# Reading a Nanobody Interface on a Putative Quinol Monooxygenase

## The surface and the starting contacts

The surface covered here is a mixed one. Two helices and neighboring strands offer greasy and aromatic side chains, a loop beside them adds a phenylalanine and an acidic residue, and lysines dot the edges. The target is a putative quinol monooxygenase from Vagococcus sp., and the binder is a nanobody, which reaches it with three loops: CDR1, CDR2 and CDR3. Every structure and every outcome below is computed by a prediction model; none has been measured in the laboratory.

Target sequence: MITLIAEDFIHPESIEIVKPIYTKLIDETRKESGCISYHLHQDLKQPGHFVFIEKWQDEQAIQNHVDSPHFKKLVPLIDKHIFQEAKYMRLSDF

Starting nanobody sequence: EVQLVESGGGLVQPGGSLRLSCVGSGRISISYYVGWYRQAPGQEPEFLARIISPSFTLYADSVKGRFTISRDLAKSTVYLQMDYLKPEDTAVYYCNAENGYLGVDAWGQGTQVTVSS

Computed backbone of the complex, before any changes:
């Protein structure tokens, strides 16, 4: 099992634009058989700082997610609104 | 897996131009951050340029206005157009493709650029 923390940095003026896109991404991602959990959080001090906490069965599940139609359609639409490159942590179980 | 191969380096006179290419053996999709670095003998590696998204590109101050990074997603190729070259641009040039989500940090083996009269 792999835990993935993904941080997006969205322009404040774009927050309302990306919210429905994130909602759709979450809904579709939770249908993936390799997705154990998929939750989006919003930084209380910086509302444009969005943090995914994701759990995947294995590396293949993550690759299938990146190759999915919903990832390929929706993630580029979110990426139009970033002001800083995303940050990632890839974690194993303890 | 992504393997990168740089080409287009060579000898050029001051004020000249070169275009470097970096071809990926695997697919370098839009979700990859792509960039160029250089290293001269006895010096630390220097960041030059990086494409984060179609609307977000970064340049080092030392090359801004002279170098242009671009990419062709269909060909999995990254380019560096270098104009107004100076002797201090002499270095080995490396391309990089990074996808932190997938845990990928791929580097080419480098291409030599020499700017000398």
């Amino acid at each position: 099992m792999i835990t993935l923390i993904a941080e997006d940095f969205i322009h404040p003026e774009s927050i309302e634009i990306v919210k429905p896109i994130y909602t759709k991404l979450i809904d579709e991602t939770r249908k993936e058989s390799g997705c154990i959990s998929y939750h989006l959080h919003q930084d209380l001090k910086q509302p444009g700082h969005f943090v995914f906490i994701e759990k995947w069965q294995d590396e293949q599940a993550i690759q299938n997610h990146v190759d999915s139609p919903h990832f390929k359609k929706l993630v580029p639409l979110i990426d139009k609104h970033i002001f800083q490159e995303a940050k990632y942590m890839r974690l194993s179980d303890f | 897996e992504v393997q990168l191969v740089e080409s287009g380096g060579g000898l050029v006179q001051p004020g000249g131009s070169l275009r470097l290419s970096c071809v990926g053996s695997g697919r370098i999709s839009i979700s990859y951050y792509v960039g160029w670095y250089r290293q001269a003998p006895g010096q630390e590696p220097e960041f030059l340029a990086r494409i984060i998204s179609p609307s977000f590109t970064l340049y080092a101050d030392s090359v801004k206005g002279r170098f242009t990074i671009s990419r062709d997603l269909a060909k999995s190729t990254v380019y560096l157009q270098m104009d107004y070259l100076k002797p201090e641009d002499t270095a080995v040039y490396y391309c990089n493709a990074e996808n932190g989500y997938l845990g990928v940090d791929a580097w080419g083996q480098g291409t030599q650029v020499t700017v000398s009269s």

Residues are numbered sequentially along each chain. In the starting design, the binder's Tyr101 in CDR3 is the busiest residue. It packs against the target's Leu4, Ala6, Glu54, Ile62, His65, Val66 and Tyr88, hydrogen-bonds to Glu54 and His65, and bonds to Arg90 through its own backbone. Its neighbor Leu102 rests on Gln63 and Val66. In CDR2, Arg50 forms a salt bridge with the target's Glu85, Ile52 packs on the same glutamate, and Phe56 covers Ile82, Phe83 and Gln84. This design is the first current lead.

## CDR1 and CDR3 beside Tyr88 and Arg90

The first variant combines Tyr33Thr in CDR1 with Gly100Ser and Gly103Ala in CDR3. Tyr33 packs on the target's Glu85 and hydrogen-bonds to the backbone of Ala86, while the two glycines graze Arg90, Gly100 also touching Tyr88. The trio is predicted to weaken binding greatly, so the current lead stays. The model gives no reliable pose, leaving no new contacts to read. Threonine is much smaller than tyrosine, which may contribute, but the three mutations cannot be separated.

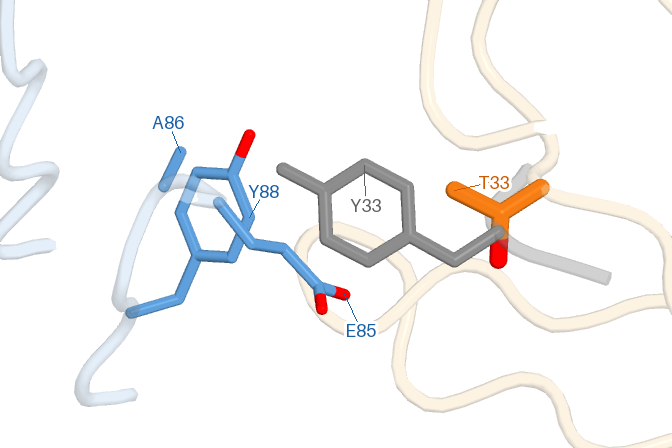
Close-up of Tyr33Thr near the target's Glu85, Ala86 and Tyr88, with the old side chain in gray, the new one in orange and target residues in blue. Each close-up shows one of several predicted models, with close polar atoms joined by dashes; only those that persist from model to model count as bonds in the text.

Next come Ile30Val, Leu102Ile and Gly103Asp. Ile30 lightly touches the target's Pro76, Leu102 sits on Gln63 and Val66, and Gly103 lies at Arg90. Binding is again predicted to weaken by a large margin, and the lead is unchanged. This complex has no trustworthy pose either. Two of the swaps are conservative and an aspartate near an arginine could be expected to help, so simple chemistry does not explain the result.

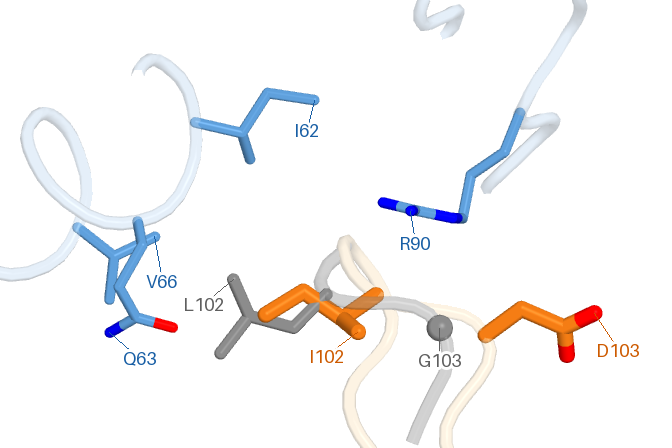
Close-up of Leu102Ile and Gly103Asp, with the variant laid onto the earlier design's pose and the target's Ile62, Gln63, Val66 and Arg90 drawn.

## CDR2 along the target's 82–86 loop

This variant carries Ile52Val, Ser55Asp and Phe56Val. In the lead, Ile52 packs on Glu85, Ser55 comes near Lys80, and Phe56 spreads over Ile82, Phe83 and Gln84. The prediction is weaker binding, and the lead holds. Val52 keeps its glutamate contact and Asp55 remains only loosely near Lys80, while Ser53 now packs on Asp79. Val56, however, reaches only Ile82. The smaller side chain probably covers less of the loop, though the other two mutations may share the blame.

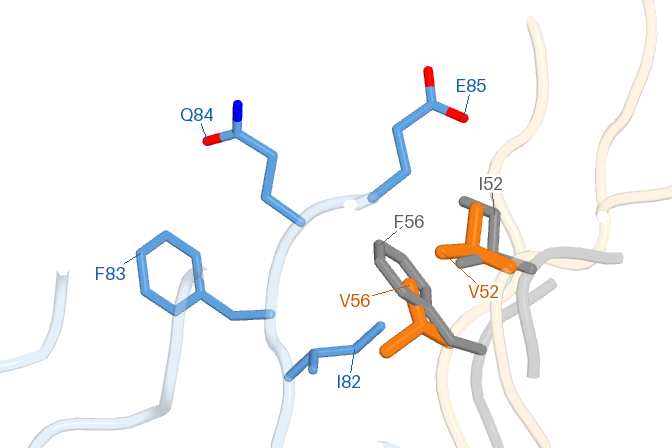
Close-up of Phe56Val and Ile52Val beside the target's Ile82, Phe83, Gln84 and Glu85.

## Gly100 and its neighbors

Here Tyr33Leu joins Gly100Phe and Gly103Gln. Tyr33 contributes its Glu85 packing and its bond to the backbone of Ala86; both glycines make only light contact with the target. The model expects much weaker binding, so nothing is carried forward. Yet the contacts multiply: Phe100 packs on Leu4, Tyr88, Met89 and Arg90, and Gln103 hydrogen-bonds to Glu59. Leu33 keeps Glu85 but cannot make tyrosine's hydrogen bond, and Tyr101 loses its bond to His65. Those polar losses may matter, but the contact list alone does not account for so large a drop.

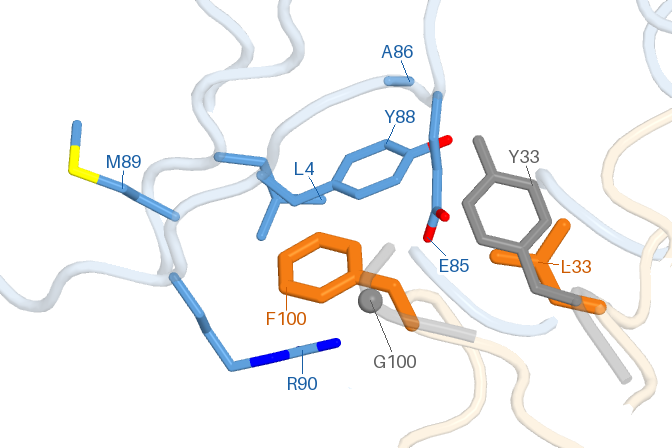
Close-up of Gly100Phe and Tyr33Leu with the target's Leu4, Glu85, Ala86, Tyr88, Met89 and Arg90.

Gly100Pro is tested alone. The glycine it replaces brushes the target's Tyr88 and Arg90. In this background, proline is predicted to weaken binding greatly, and Gly100 stays in the lead. Pro100 does pack on Tyr88, and Ile30 gains Pro76, but Tyr33 loses its bond to the backbone of Ala86 and Tyr101 its bond to His65. Proline is more rigid than glycine, so it may disturb the neighbors that supply those bonds.

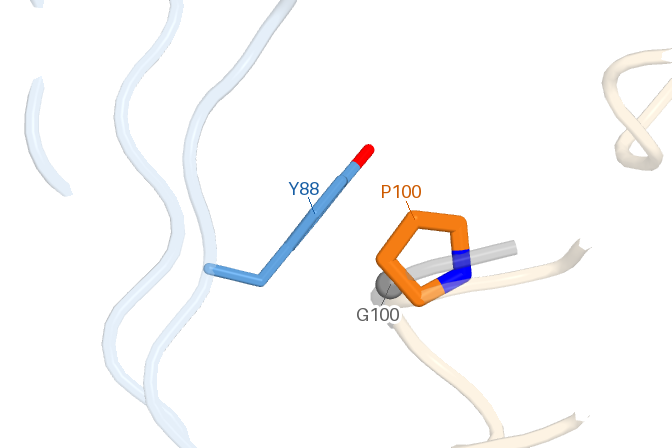
Close-up of Gly100Pro beside the target's Tyr88.

## CDR1 and CDR2 near the lysines and Glu85

Ser29Thr, in CDR1, changes a residue with no steady contact to the target. It is nonetheless predicted to weaken binding, and the serine is kept. Thr29 makes no steady contact either, so the interface offers no explanation for the loss.

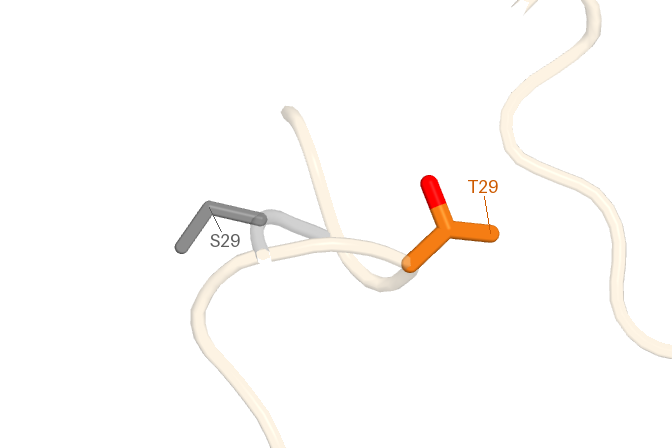
Close-up of Ser29Thr, with the old binder laid onto the new pose and no target residue close enough to be drawn.

Ser55Thr makes a similarly small change in CDR2, where the serine lies loosely near the target's Lys80. Predicted binding is essentially unchanged, and the lead keeps Ser55. Thr55 holds the same light contact, as might be expected when one small hydroxyl-bearing side chain replaces another.

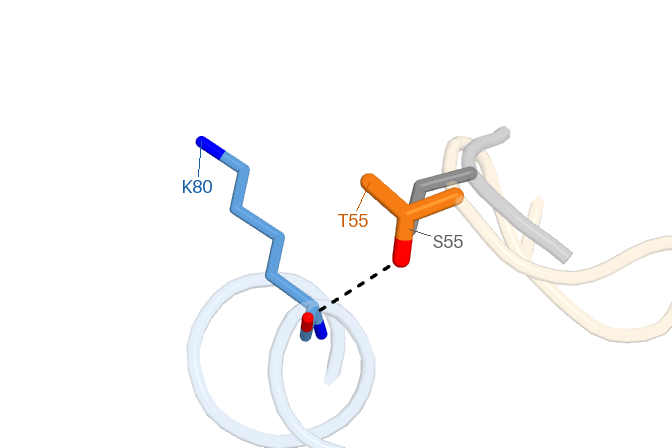
Close-up of Ser55Thr beside the target's Lys80.

Arg27Lys exchanges one positive residue for another in CDR1, close to the target's Lys72, which is also positive. The model sees no real difference in binding, and Arg27 remains. Lys27 sits in the same like-charged spot. Elsewhere Ile30 gains Pro76 and Tyr101 gains Phe71 but loses its bond to His65. Keeping the charge probably keeps the local balance much as it was.

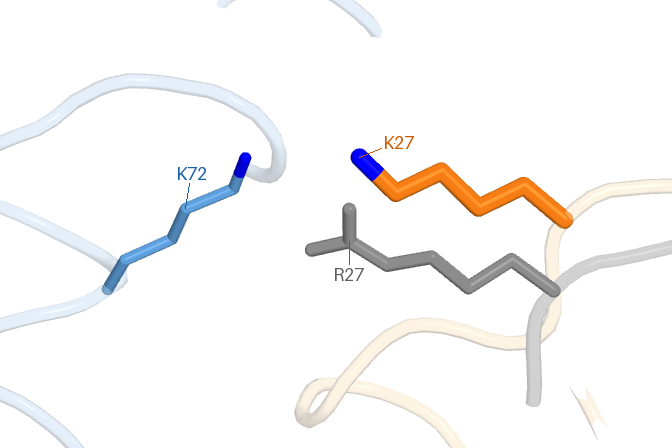
Close-up of Arg27Lys beside the target's Lys72.

Tyr33Pro returns to the tyrosine that packs on Glu85 and bonds to the backbone of Ala86, this time as a single mutation. Predicted binding stays about level, and the lead keeps its tyrosine. Pro33 only grazes Glu85 and the hydrogen bond is gone. In this background, then, the direct contacts of Tyr33 seem to be worth little, or their loss is offset in some way the contacts do not show.

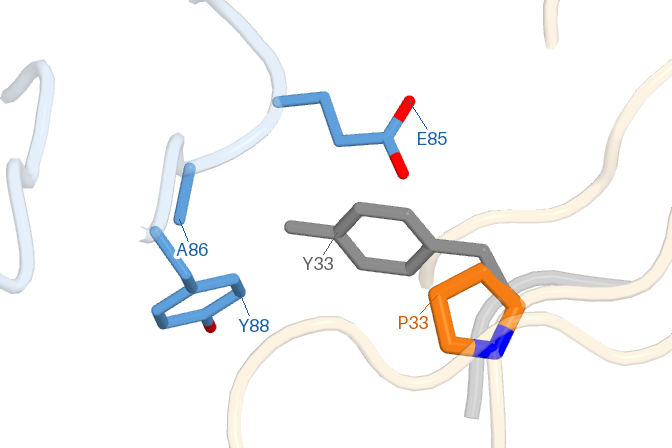
Close-up of Tyr33Pro with the target's Glu85, Ala86 and Tyr88.

Phe56Asn isolates the CDR2 position that covers Ile82, Phe83 and Gln84. Asparagine is predicted to weaken binding, so Phe56 stays. Asn56 hydrogen-bonds to the backbone of Ile82, and both Ile30 and Ser53 gain packing, on Pro76 and Ile82 respectively. The likely cost is the broad aromatic surface, which a small polar side chain cannot replace.

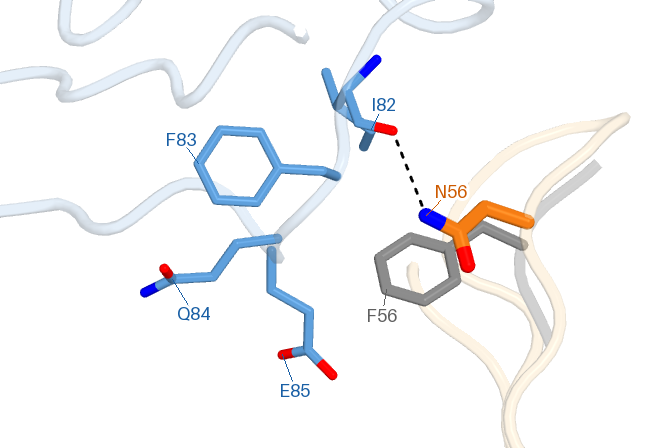
Close-up of Phe56Asn with the target's Ile82, Phe83, Gln84 and Glu85.

Tyr33Asn puts a small polar residue where tyrosine touches Glu85 and the backbone of Ala86. This single mutation is predicted to weaken binding, and the tyrosine is retained. Asn33 forms a hydrogen bond with Glu85, but the binder's own Glu98 now lies close to that same target glutamate. Two negative charges repel, which may help explain the loss.

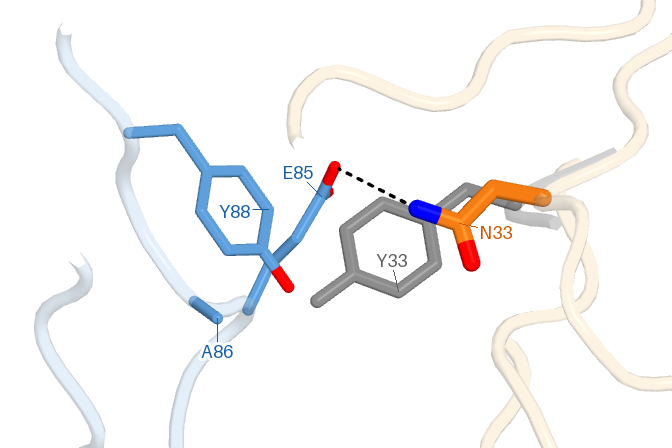
Close-up of Tyr33Asn with the target's Glu85, Ala86 and Tyr88.

## CDR3 and CDR2 against helix and loop

The following variant joins Arg27Tyr, Tyr101Leu and Gly103Tyr. Arg27 lies near Lys72, Gly103 touches Arg90 lightly, and Tyr101 is the broad contact that also bonds to Glu54, His65 and Arg90. Together the changes are predicted to weaken binding, and none is kept. Tyr103 packs on Arg90 and Leu102 picks up a backbone bond to it, but Leu101 reaches only Val66, Phe71 and Tyr88. Leucine has neither an aromatic ring nor a hydroxyl, a plausible part of the loss, though not one this trio can isolate.

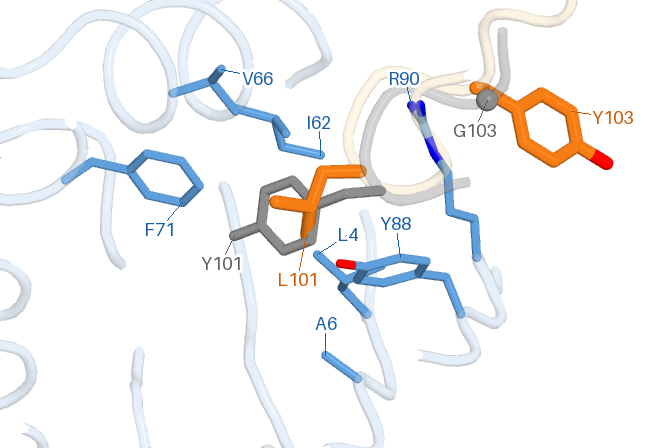
Close-up of Tyr101Leu and Gly103Tyr with the target's Leu4, Ala6, Ile62, Val66, Phe71, Tyr88 and Arg90.

Tyr33Met, Phe56Trp and Leu102Pro alter all three loops at once. The residues replaced touch Glu85 and Ala86, the Ile82–Gln84 stretch, and Gln63 with Val66. The prediction is a severe loss of binding, and the lead is untouched. With no dependable pose, the new contacts are unknown. Proline's rigidity at 102 is one possible cause, but the extra bulk at 56 is another.

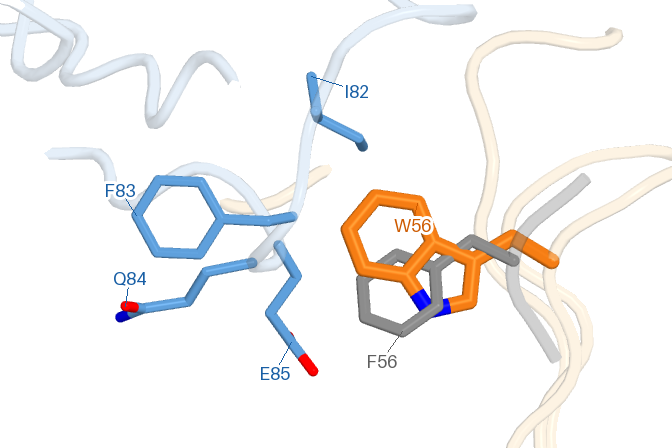
Close-up of Phe56Trp, with the variant laid onto the earlier design's pose and the target's Ile82, Phe83, Gln84 and Glu85 drawn.

Ile52Pro, Ser53Ala and Ser55Arg all fall in CDR2. Ile52 packs on Glu85, while the two serines skim Asp79 and Lys80. The combination is predicted to weaken binding, leaving the lead as it was. Pro52 still meets Glu85, Ala53 packs on Ile82, and Phe56 adds a Glu85 contact. Arg55 remains near Lys80, where like charges would repel; that may contribute to the loss.

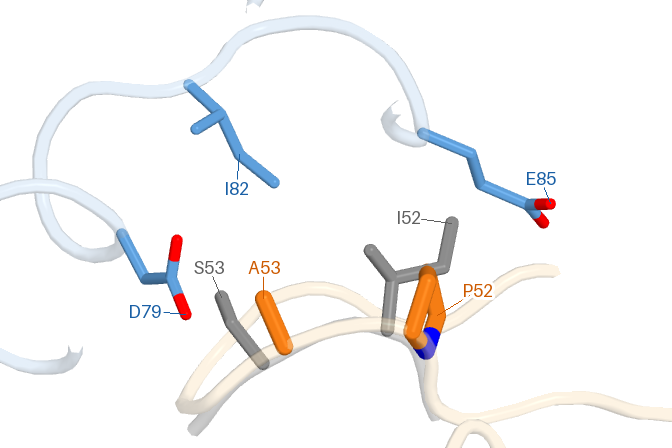
Close-up of Ile52Pro and Ser53Ala with the target's Asp79, Ile82 and Glu85.

Gly100Pro reappears, now with Tyr101Trp and Val104Ile. Gly100 lightly touches Tyr88 and Arg90, Tyr101 makes its wide set of contacts, and Val104 has no steady contact with the target. This combination is predicted to strengthen binding, and all three mutations enter the current lead. Pro100 packs on Tyr88, while Trp101 packs on Val66, Phe71 and Tyr88 and keeps the backbone bond to Arg90. The side-chain bonds to Glu54 and His65 are gone, but Tyr33 now bonds to Tyr88, Ile30 packs on Lys72, and Ser31 on Val66. Tryptophan's large aromatic surface may suit this greasy patch. Since proline alone was predicted to hurt, the gain seems to depend on the combination.

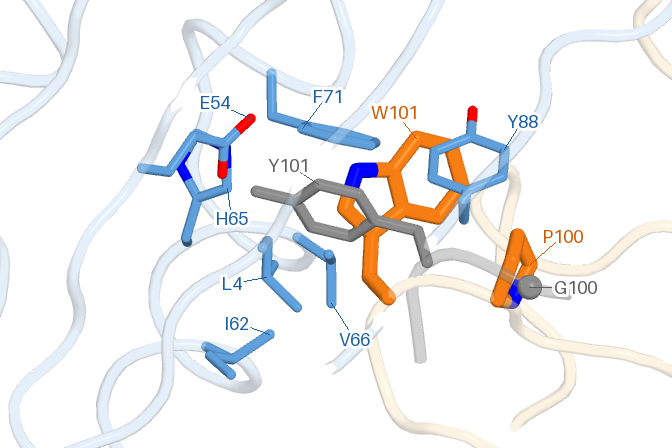
Close-up of Tyr101Trp and Gly100Pro with the target's Leu4, Glu54, Ile62, His65, Val66, Phe71 and Tyr88.

## CDR2 and Leu102 in the new background

Ser55Leu, Phe56Tyr and Leu102Tyr are made on the updated lead, where Ser55 packs on Lys80, Phe56 on Ile82, Phe83 and Gln84, and Leu102 on Ile62 and Gln63. Binding is predicted to weaken greatly, and the lead stands. No reliable pose emerges. Tyrosine is bulkier than leucine and may not fit at 102, but the other two mutations could equally be involved.

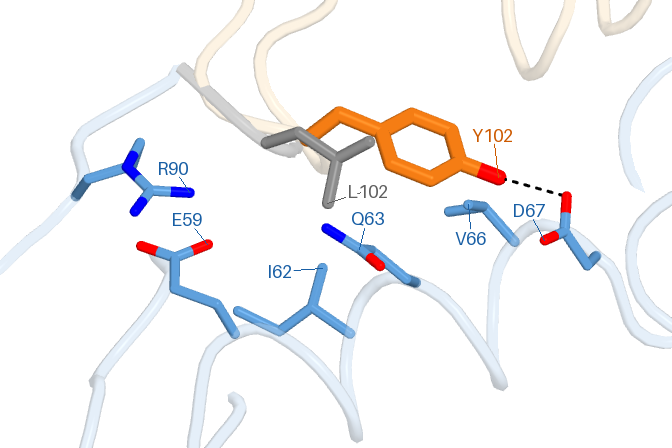
Close-up of Leu102Tyr with the target's Glu59, Ile62, Gln63, Val66, Asp67 and Arg90.

Pro54Glu changes a CDR2 residue that has no steady contact with the target. It is predicted to strengthen binding, and Glu54 joins the lead. The new side chain makes no steady contact itself. Instead, Ile30 gains packing on Phe71 and Pro76, and Arg50 packs on Glu85 again. The benefit may therefore be indirect, though the contacts do not show how it arises.

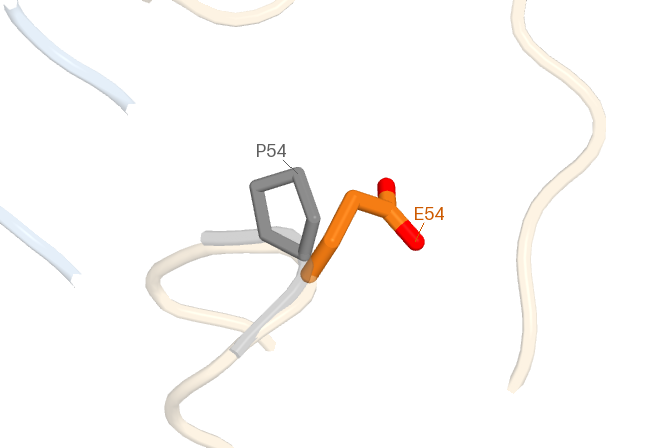
Close-up of Pro54Glu, with no target residue close enough to be drawn.

Pro100Ser, Leu102Trp and Gly103Gln now alter CDR3 together. Pro100 packs on Tyr88, Leu102 on Ile62 and Gln63, and Gly103 brushes Arg90. The model predicts a large loss of binding, so the lead keeps all three residues. Again the pose is too uncertain to interpret. Tryptophan's bulk at 102 is a possible culprit, but this variant cannot single it out.

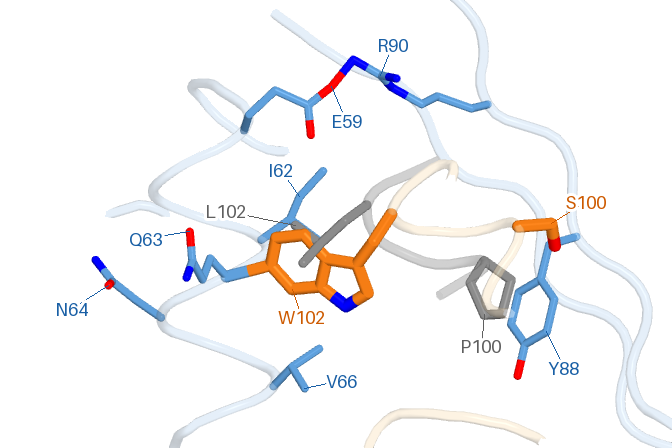
Close-up of Leu102Trp and Pro100Ser with the target's Glu59, Ile62, Gln63, Asn64, Val66, Tyr88 and Arg90.

Ile30Phe, Trp101Gln and Leu102Thr replace three residues that face the helices. Ile30 packs on Phe71, Lys72 and Pro76; Trp101 on Val66, Phe71 and Tyr88; Leu102 on Ile62 and Gln63. Predicted binding falls sharply, and the lead is retained. There is no firm pose to inspect. Glutamine and threonine are more polar than the residues they replace, which probably suits this greasy surface poorly.

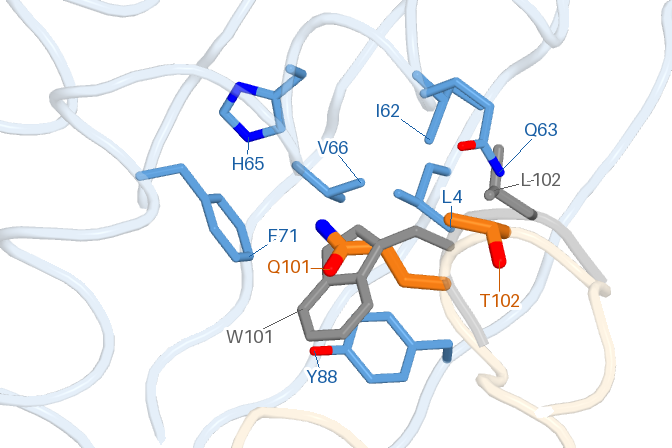
Close-up of Trp101Gln and Leu102Thr with the target's Leu4, Ile62, Gln63, His65, Val66, Phe71 and Tyr88.

## The assembled interface

The best design overall is the lead carrying Pro54Glu, Gly100Pro, Tyr101Trp and Val104Ile. It is predicted to bind much more strongly than the starting nanobody, and its modeled interface is confident.

Final nanobody sequence: EVQLVESGGGLVQPGGSLRLSCVGSGRISISYYVGWYRQAPGQEPEFLARIISESFTLYADSVKGRFTISRDLAKSTVYLQMDYLKPEDTAVYYCNAENPWLGIDAWGQGTQVTVSS

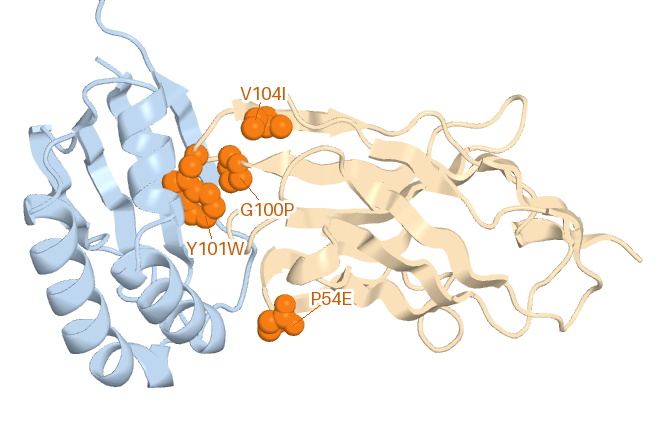
The whole final complex, with the target in pale blue, the binder in pale orange and the side chains that differ from the start as orange spheres.

## What this target wants from a binder

The predictions favor a large aromatic residue at binder position 101, against the target's Val66, Phe71 and Tyr88. Tryptophan appears in the best design, while leucine and glutamine appear only in weaker combinations. Pro100 belongs with that arrangement: it is predicted to hurt alone in the original background, yet it is part of the combination that helps. Val104Ile came in the same step, so its own share is unknown.

At 102, leucine is the safest choice, resting on Ile62 and Gln63. Isoleucine, proline, tyrosine, tryptophan and threonine all accompany large predicted losses, but none was tried alone. Gly103 is also best left in place, with the same caution.

In CDR2, phenylalanine at 56 suits the Ile82–Gln84 stretch. Asparagine alone is predicted to be worse, and valine, tyrosine and tryptophan do no better in combinations. Arg50 offers a positive charge to Glu85 and was never varied, and Ile52 packs beside it. Near Lys80, a small residue at 55 is enough: serine and threonine come out level. Glu54 is worth keeping even though it does not touch the target steadily.

In CDR1, Ile30 gives greasy contact with Phe71 and Pro76, and a positive residue at 27 is tolerated near Lys72. Position 33 is less clear. Proline matched tyrosine in the starting background, asparagine did not, and tyrosine bonds to Tyr88 in the final design. Ser29 is best left alone, for reasons the contacts do not reveal. Above all, the predictions advise against trading the greasy side chains at 56 and 101 for small or polar ones, and against judging a mutation by its number of contacts alone.